# Recognizing a basic helical surface on a bacterial LTXXQ motif family protein

A surface crowded with lysine and arginine poses an awkward chemical problem. These side chains are long, flexible and well hydrated, so a partner must pay to hold them still and to displace their water. The helical site considered here, on a bacterial LTXXQ motif family protein, mixed such residues with nonpolar and neutral polar groups.

Target sequence: MKKIIVLLLLLTVSVAQAQKNQKAVALAEKLSKVMEFDEDQNAKLLELILDRNNKKRALRKEYADDKDTFKVKAKEVEKAYNKDLRVLAGIEKFKLLVVYRKAKRAANN

Starting sequence of the 68-residue minibinder: SIHYISKENHSELIKFARSLKFSDKDISDMKKWMKDNGYVIVPPPPQDLTPEEVIELIWNIIMEFLSD

All structures and binding changes described here were predicted by computer, and none was measured experimentally. Each variant was made from the parent sequence, meaning the best design up to that point.

In the starting model, the binder's third helix supplied most of the interface. Its Trp59 lay against target Arg86, Ile91, Phe94 and Val98, and its Met63 against Asn82 and Phe94. Binder Glu56 and Glu64 formed salt bridges with target Arg86 and Lys75, respectively. Beyond the helix, binder Leu66 rested on target Val98, Arg101 and Lys102. That same lysine met binder Phe22 and hydrogen-bonded to the backbone of Leu20 and Lys21.

## The third helix and the chain ends

The first variant combined Asn60Asp with Ser67Pro and was predicted to diminish binding sharply. Binder Asn60 had leaned on target Lys79, while Ser67, in the C-terminal tail, had no lasting partner. An aspartate near a lysine might seem favorable, but the variant could not be placed reliably on the target, and the effects of the two swaps could not be separated.

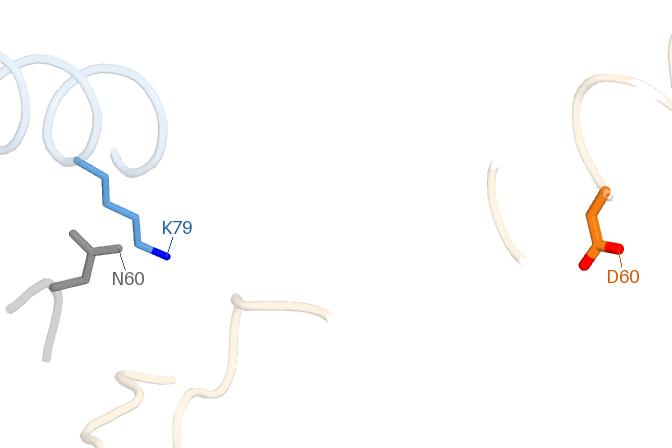
Asn60Asp is overlaid on the parent's pose beside target Lys79, with the old side chain in gray, the new one in orange and the target in blue. Only one of the repeated predictions is pictured each time, with dashes for its possible hydrogen bonds; some don't hold up in repeat predictions, and the text doesn't count them.

Trp59Tyr with Asp68Glu diminished predicted binding. Binder Trp59 had covered the nonpolar patch of target Ile91, Phe94 and Val98, whereas Asp68 had only grazed target Arg105. No dependable pose emerged. The smaller, more polar tyrosine may have covered the patch less well, although the tail swap could also have contributed.

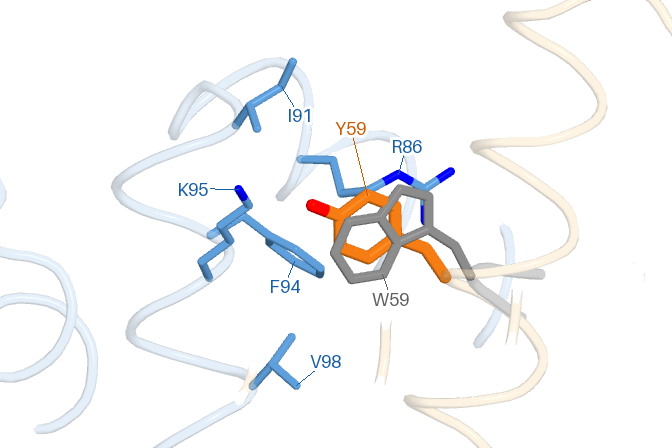
Trp59Tyr is shown with target Arg86, Ile91, Phe94, Lys95 and Val98.

Together, Glu56Lys and Leu66Asp were predicted to diminish binding greatly. The first put a positive charge where the binder had paired with target Arg86 and touched Lys83. The second put a carboxylate where leucine had lain against target Val98, Arg101 and Lys102. The model found no convincing arrangement, and either charge repulsion or lost nonpolar contact could have been responsible.

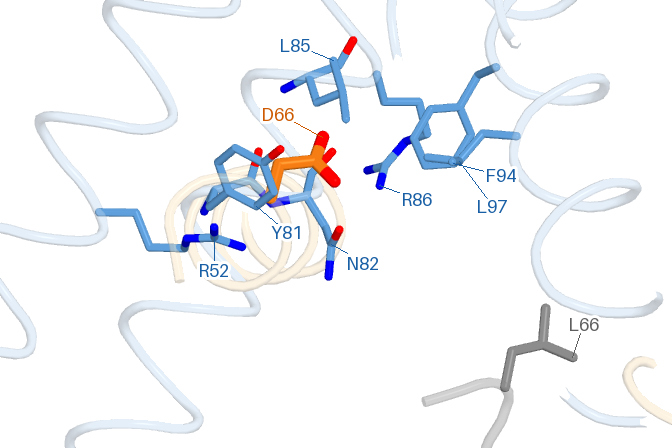
Leu66Asp is overlaid on the parent's pose, with target residues including Tyr81, Asn82, Arg86 and Phe94.

A variant carrying Asn60Tyr and Met63Asp also strongly diminished computed binding. A bulky ring replaced the amide beside target Lys79, and a short acid replaced the methionine against target Asn82 and Phe94. The resulting pose was uncertain, leaving crowding at binder position 60 and partial burial of a charge at 63 as possible causes.

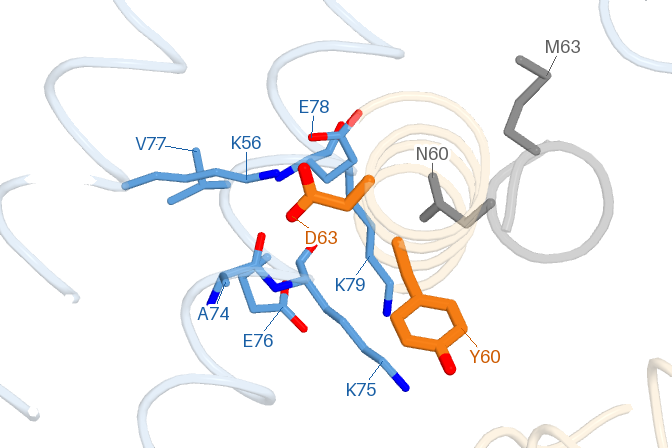
Asn60Tyr and Met63Asp are superimposed on the parent's pose, with target residues including Lys75, Glu78 and Lys79.

At the binder's N-terminus, Ser1Gln left predicted binding essentially unchanged. Neither serine nor glutamine made a persistent contact with the target, and the parent sequence was retained.

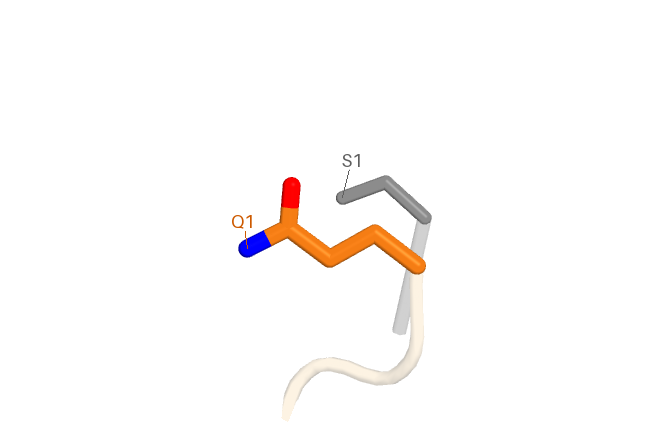
Ser1Gln is shown with no target residue near enough to draw.

Trp59Glu was predicted to diminish binding. Glutamate could in principle have paired with target Arg86, but it offered little to Ile91, Phe94 and Val98, and the binder no longer took up a well-defined position. Taken with the tyrosine variant, this suggested that the patch favored the broad nonpolar face of an indole.

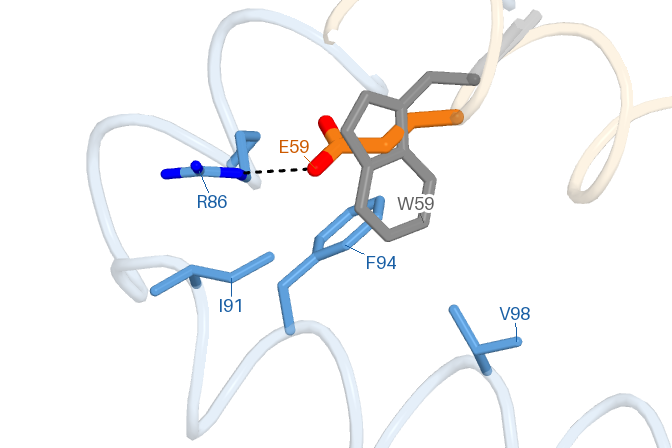
Trp59Glu is shown with target Arg86, Ile91, Phe94 and Val98.

On its own, Ser67Pro severely diminished modelled binding. Binder Ser67 had no regular target contact to lose, so contacts did not explain why the pose became unreliable. Proline restricts the backbone and removes an amide hydrogen, which may have disturbed the tail in this particular sequence. The swap was thus sufficient to cause a loss like that of the first variant.

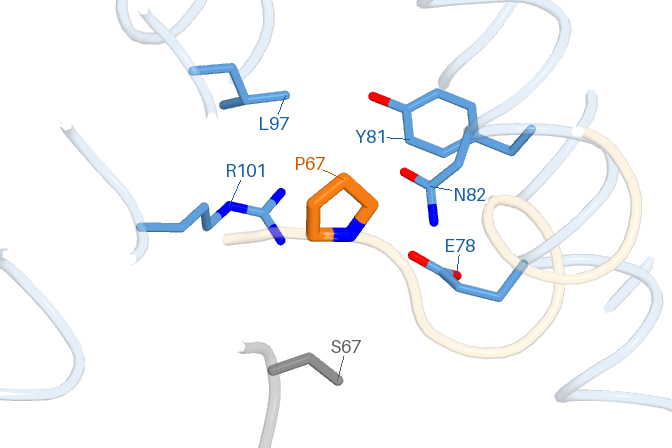
Ser67Pro is overlaid on the parent's pose with target Glu78, Tyr81, Asn82, Leu97 and Arg101.

## The second helix, the central contact and the loops

In the binder's second helix, Asp26Glu was predicted to boost binding. Aspartate had only brushed target Lys102, whereas glutamate formed a salt bridge with it. Binder Asp29 also gained a salt bridge to target Arg105. Since the charge was unchanged, the benefit probably came from the reach of the extra methylene group. This variant became the parent sequence.

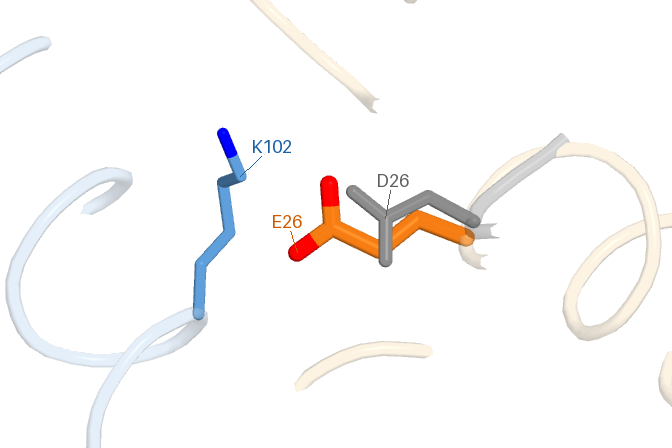
Asp26Glu is shown beside target Lys102.

Adding Ser1Gln and Met30Leu boosted predicted binding further, and both swaps were kept. Neither binder position engaged the target consistently before or after, so the contacts offered no explanation. The earlier neutral result for Ser1Gln pointed tentatively to Leu30, which might have steadied the second helix, but that swap was never examined alone.

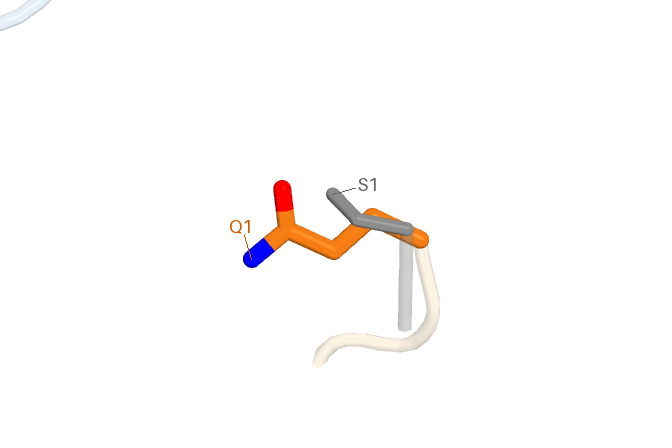
Ser1Gln is shown in this variant, with no target residue within drawing range.

Met63Asp, now made singly, was predicted to diminish binding steeply. The binder's methionine had fitted against target Asn82 and Phe94, and with aspartate no trustworthy complex was obtained. A carboxylate is costly to dehydrate beside a phenyl ring, which plausibly also contributed to the earlier loss when this swap accompanied Asn60Tyr.

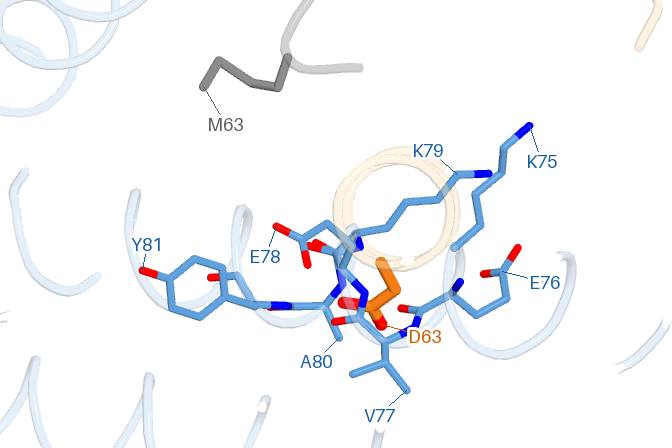
Met63Asp is superimposed on the parent's pose, with target residues Lys75 through Tyr81.

The loop swaps Pro43Glu and Ser67Pro together boosted computed binding and were carried forward. Binder position 43 had no settled target contact in either form, and position 67 still only skimmed target Arg101. Elsewhere, binder Asp29 settled against target Arg105 and Met63 against Arg101, while Leu66 left target Val98 and Asp68 came near the like charge of target Glu78.

The proline that had harmed the starting design was therefore acceptable in this setting. Glu43 might have added long-range attraction to the basic target or relaxed its own loop, but the parent sequence had also changed in the meantime, so neither swap could take sole credit.

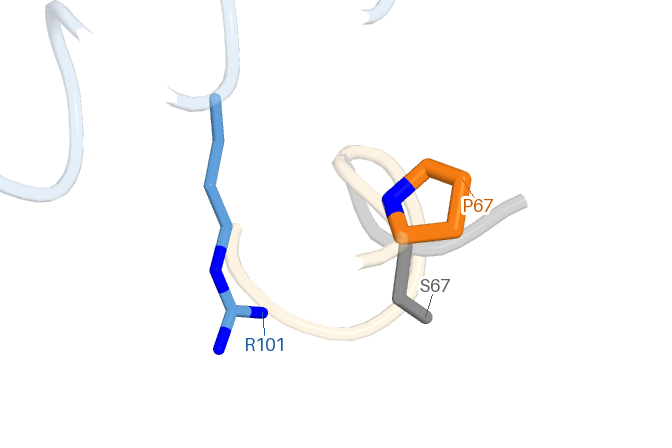
Ser67Pro is shown beside target Arg101.

Predicted binding was diminished by Glu26Trp. The indole lay against target Lys102 and Arg105, and binder Phe65 gained a backbone hydrogen bond to Arg105. However, the salt bridge to Lys102 disappeared, as did binder Asp29's salt bridge and packing with Arg105. At this edge of the site, added surface apparently did not make up for a well-placed charge.

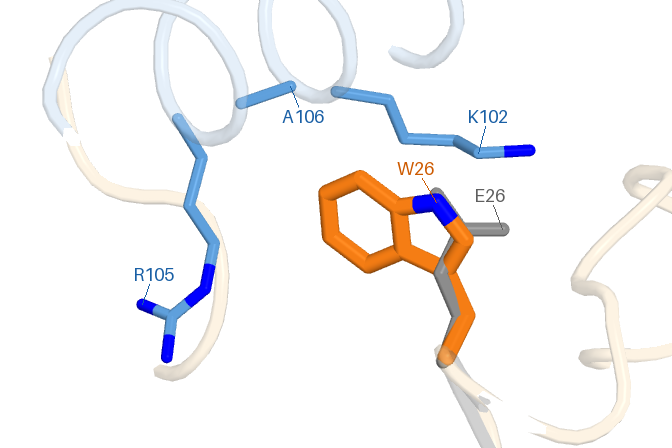
Glu26Trp is shown with target Lys102, Arg105 and Ala106.

## Position 63 and the C-terminal tail

Met63Thr was predicted to boost binding and entered the parent sequence. Threonine kept methionine's contacts with target Asn82 and Phe94 but gave up those with Leu97 and Arg101. Binder Asp68 was no longer close to target Glu78, and it now lay against Tyr81 and hydrogen-bonded to it. Binder Glu26 gained packing against target Lys102, although Asp29 lost its hold on Arg105.

Threonine's methyl and hydroxyl groups may have suited a spot bordered by a phenyl ring and an amide. Its smaller size may also have let the tail settle more favorably.

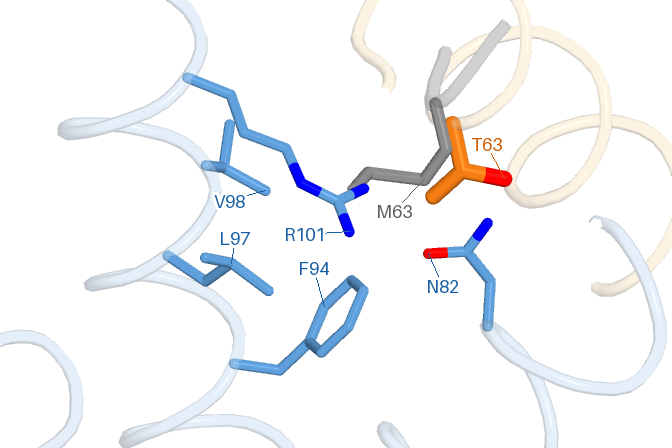
Met63Thr is shown with target Asn82, Phe94, Leu97, Val98 and Arg101.

At the same position, Thr63Asp greatly diminished modelled binding. Aspartate stayed against target Asn82 and even formed salt bridges with Arg86 and Arg101, but it lost Phe94. Binder Leu66 also lost its backbone hydrogen bond to target Arg101, and Asp68 its packing on Tyr81. As with the other Asp63 variants, the likely lesson was that this position needed some nonpolar surface, which new ion pairs could not replace.

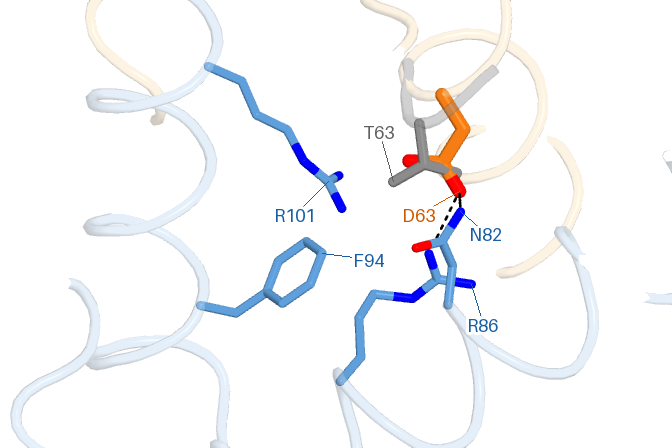
Thr63Asp is shown with target Asn82, Arg86, Phe94 and Arg101.

Trimming the binder's last residue with Asp68Ala was predicted to diminish binding. Aspartate had formed salt bridges with target Arg52 and Arg101 besides engaging Tyr81, whereas alanine made only a backbone hydrogen bond to Lys104. Binder Glu26's packing on target Lys102 and Leu66's hydrogen bond to Arg101 were lost too. Binder Asp29 regained target Arg105, but this seemed a poor exchange for an anchored tail.

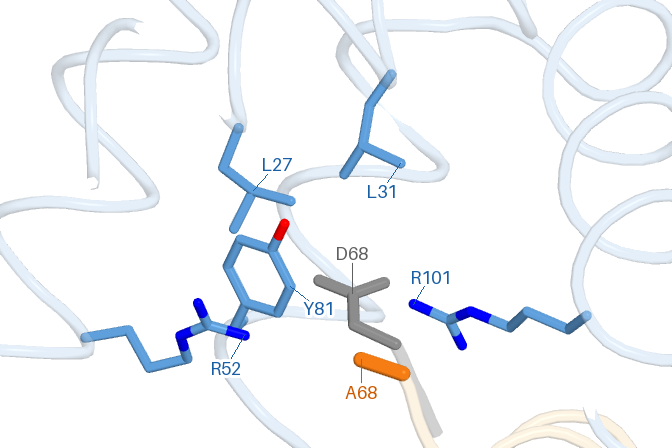
Asp68Ala is shown with target Leu27, Leu31, Arg52, Tyr81 and Arg101.

With Pro67Tyr, expected binding was sharply diminished. Proline had made only glancing contact with target Arg101, and tyrosine did little more with Arg101 and Glu78. Binder Leu66 recovered target Val98 but lost its hydrogen bond to Arg101. Binder Glu64 lost its salt bridge to target Lys75, and Glu26 its packing on Lys102. In this parent sequence, unlike the starting one, proline's rigidity may have helped to position its neighbors.

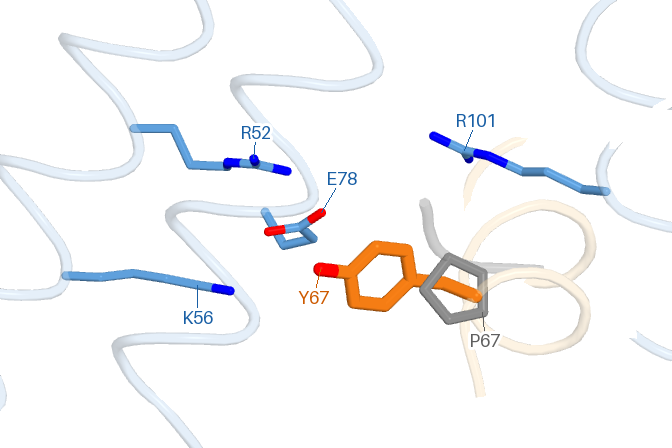
Pro67Tyr is shown with target Arg52, Lys56, Glu78 and Arg101.

Glu26Gln paired with Thr63Ile was predicted to diminish binding by a wide margin. Glutamine still lay against target Lys102 but could not form the salt bridge. Isoleucine kept target Asn82 and Phe94 and added Arg101, while binder Asp68 left target Tyr81 and again approached Glu78. The tail had sat similarly with Met63, hinting that larger side chains there displaced it, though the lost charge at 26 could have mattered as much.

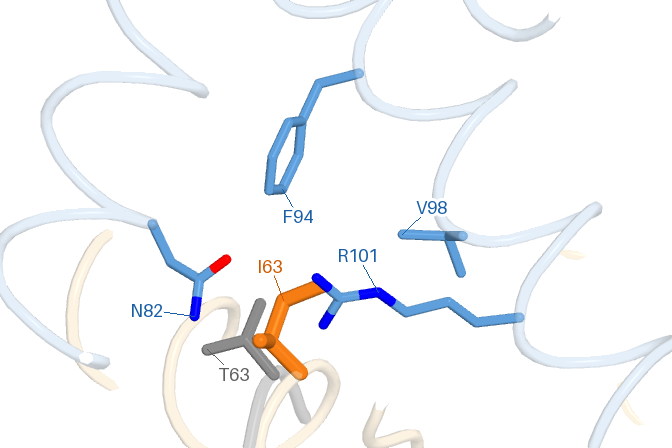
Thr63Ile is shown with target Asn82, Phe94, Val98 and Arg101.

Combining Thr63Ser and Asp68Tyr strongly diminished computed binding. Serine, lacking threonine's methyl group, scarcely reached target Asn82 and Phe94. Tyrosine met target Arg101 through packing and a backbone hydrogen bond, but gave up aspartate's salt bridges and its contact with Tyr81. Farther away, binder Leu20 and Lys21 lost their backbone hydrogen bonds to target Lys102, and Asn60 parted from Lys79. Either swap could have started this wider loosening.

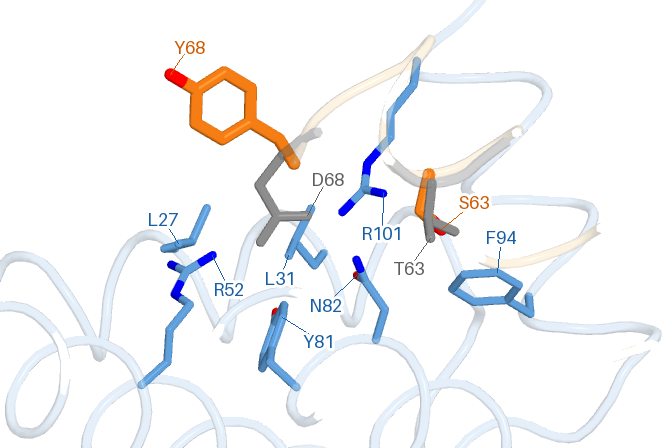
Thr63Ser and Asp68Tyr are shown with target residues including Arg52, Tyr81, Asn82, Phe94 and Arg101.

The variant bearing Leu66Met and Asp68Ser was predicted to diminish binding severely. Binder Leu66 had nestled against target Arg101, Lys102 and Arg105, while Asp68 had paired with Arg52 and Arg101. The new pose was too uncertain to interpret. Loss of the acid was a plausible cause, given the alanine result, and the more flexible methionine may have added to it.

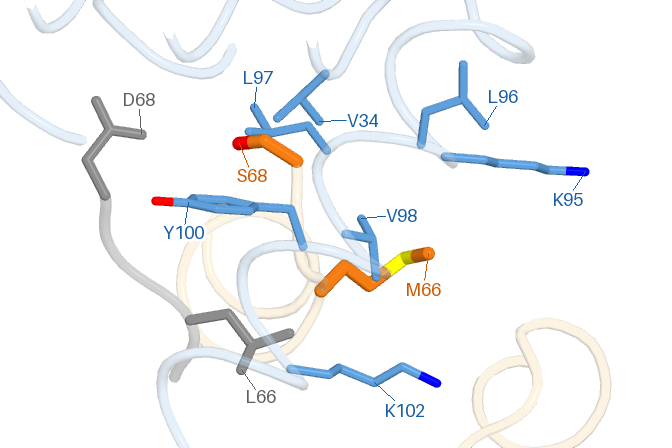
Leu66Met and Asp68Ser are overlaid on the parent's pose, with target residues including Lys95, Val98 and Lys102.

## The interface as a whole

The best design was the one produced by Met63Thr, and it carried Ser1Gln, Asp26Glu, Met30Leu, Pro43Glu, Met63Thr and Ser67Pro. It was predicted to bind far better than the starting design, and its interface was modelled with confidence.

Final sequence: QIHYISKENHSELIKFARSLKFSDKEISDLKKWMKDNGYVIVEPPPQDLTPEEVIELIWNIITEFLPD

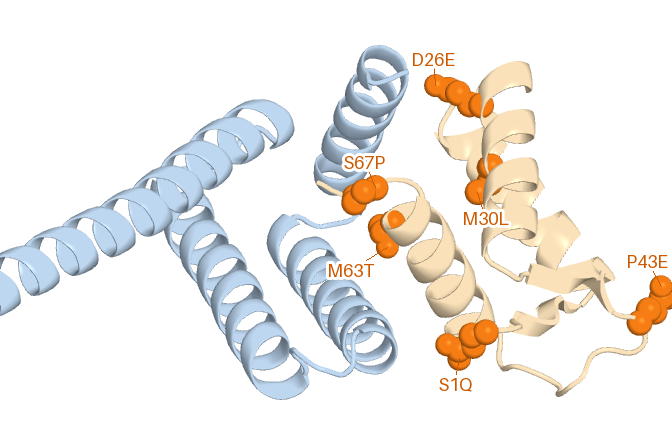
The whole final complex is shown with the target in pale blue, the binder in pale orange and the side chains that differ from the start as orange spheres.

The predictions favored a largely nonpolar center surrounded by acids. At the center, binder Trp59 covered target Ile91, Phe94 and Val98, and compact, uncharged Thr63 met Asn82 and Phe94. Around them, binder Glu26 reached target Lys102, and Asp68 engaged Arg52, Arg101 and Tyr81. Binder Glu56 and Glu64 paired with target Lys83 and Lys75, Leu66 lay among Arg101, Lys102 and Arg105, and the backbone at 20 and 21 held Lys102, although no variant isolated these contributions.

The predictions disfavored aspartate at 63, smaller or charged replacements for Trp59, and variants that removed the acid at 26 or 68. Proline at 67 was favored only in the later sequence context. Even on this strongly basic target, the models rewarded acids that could reach a lysine or arginine while leaving the nonpolar patch covered.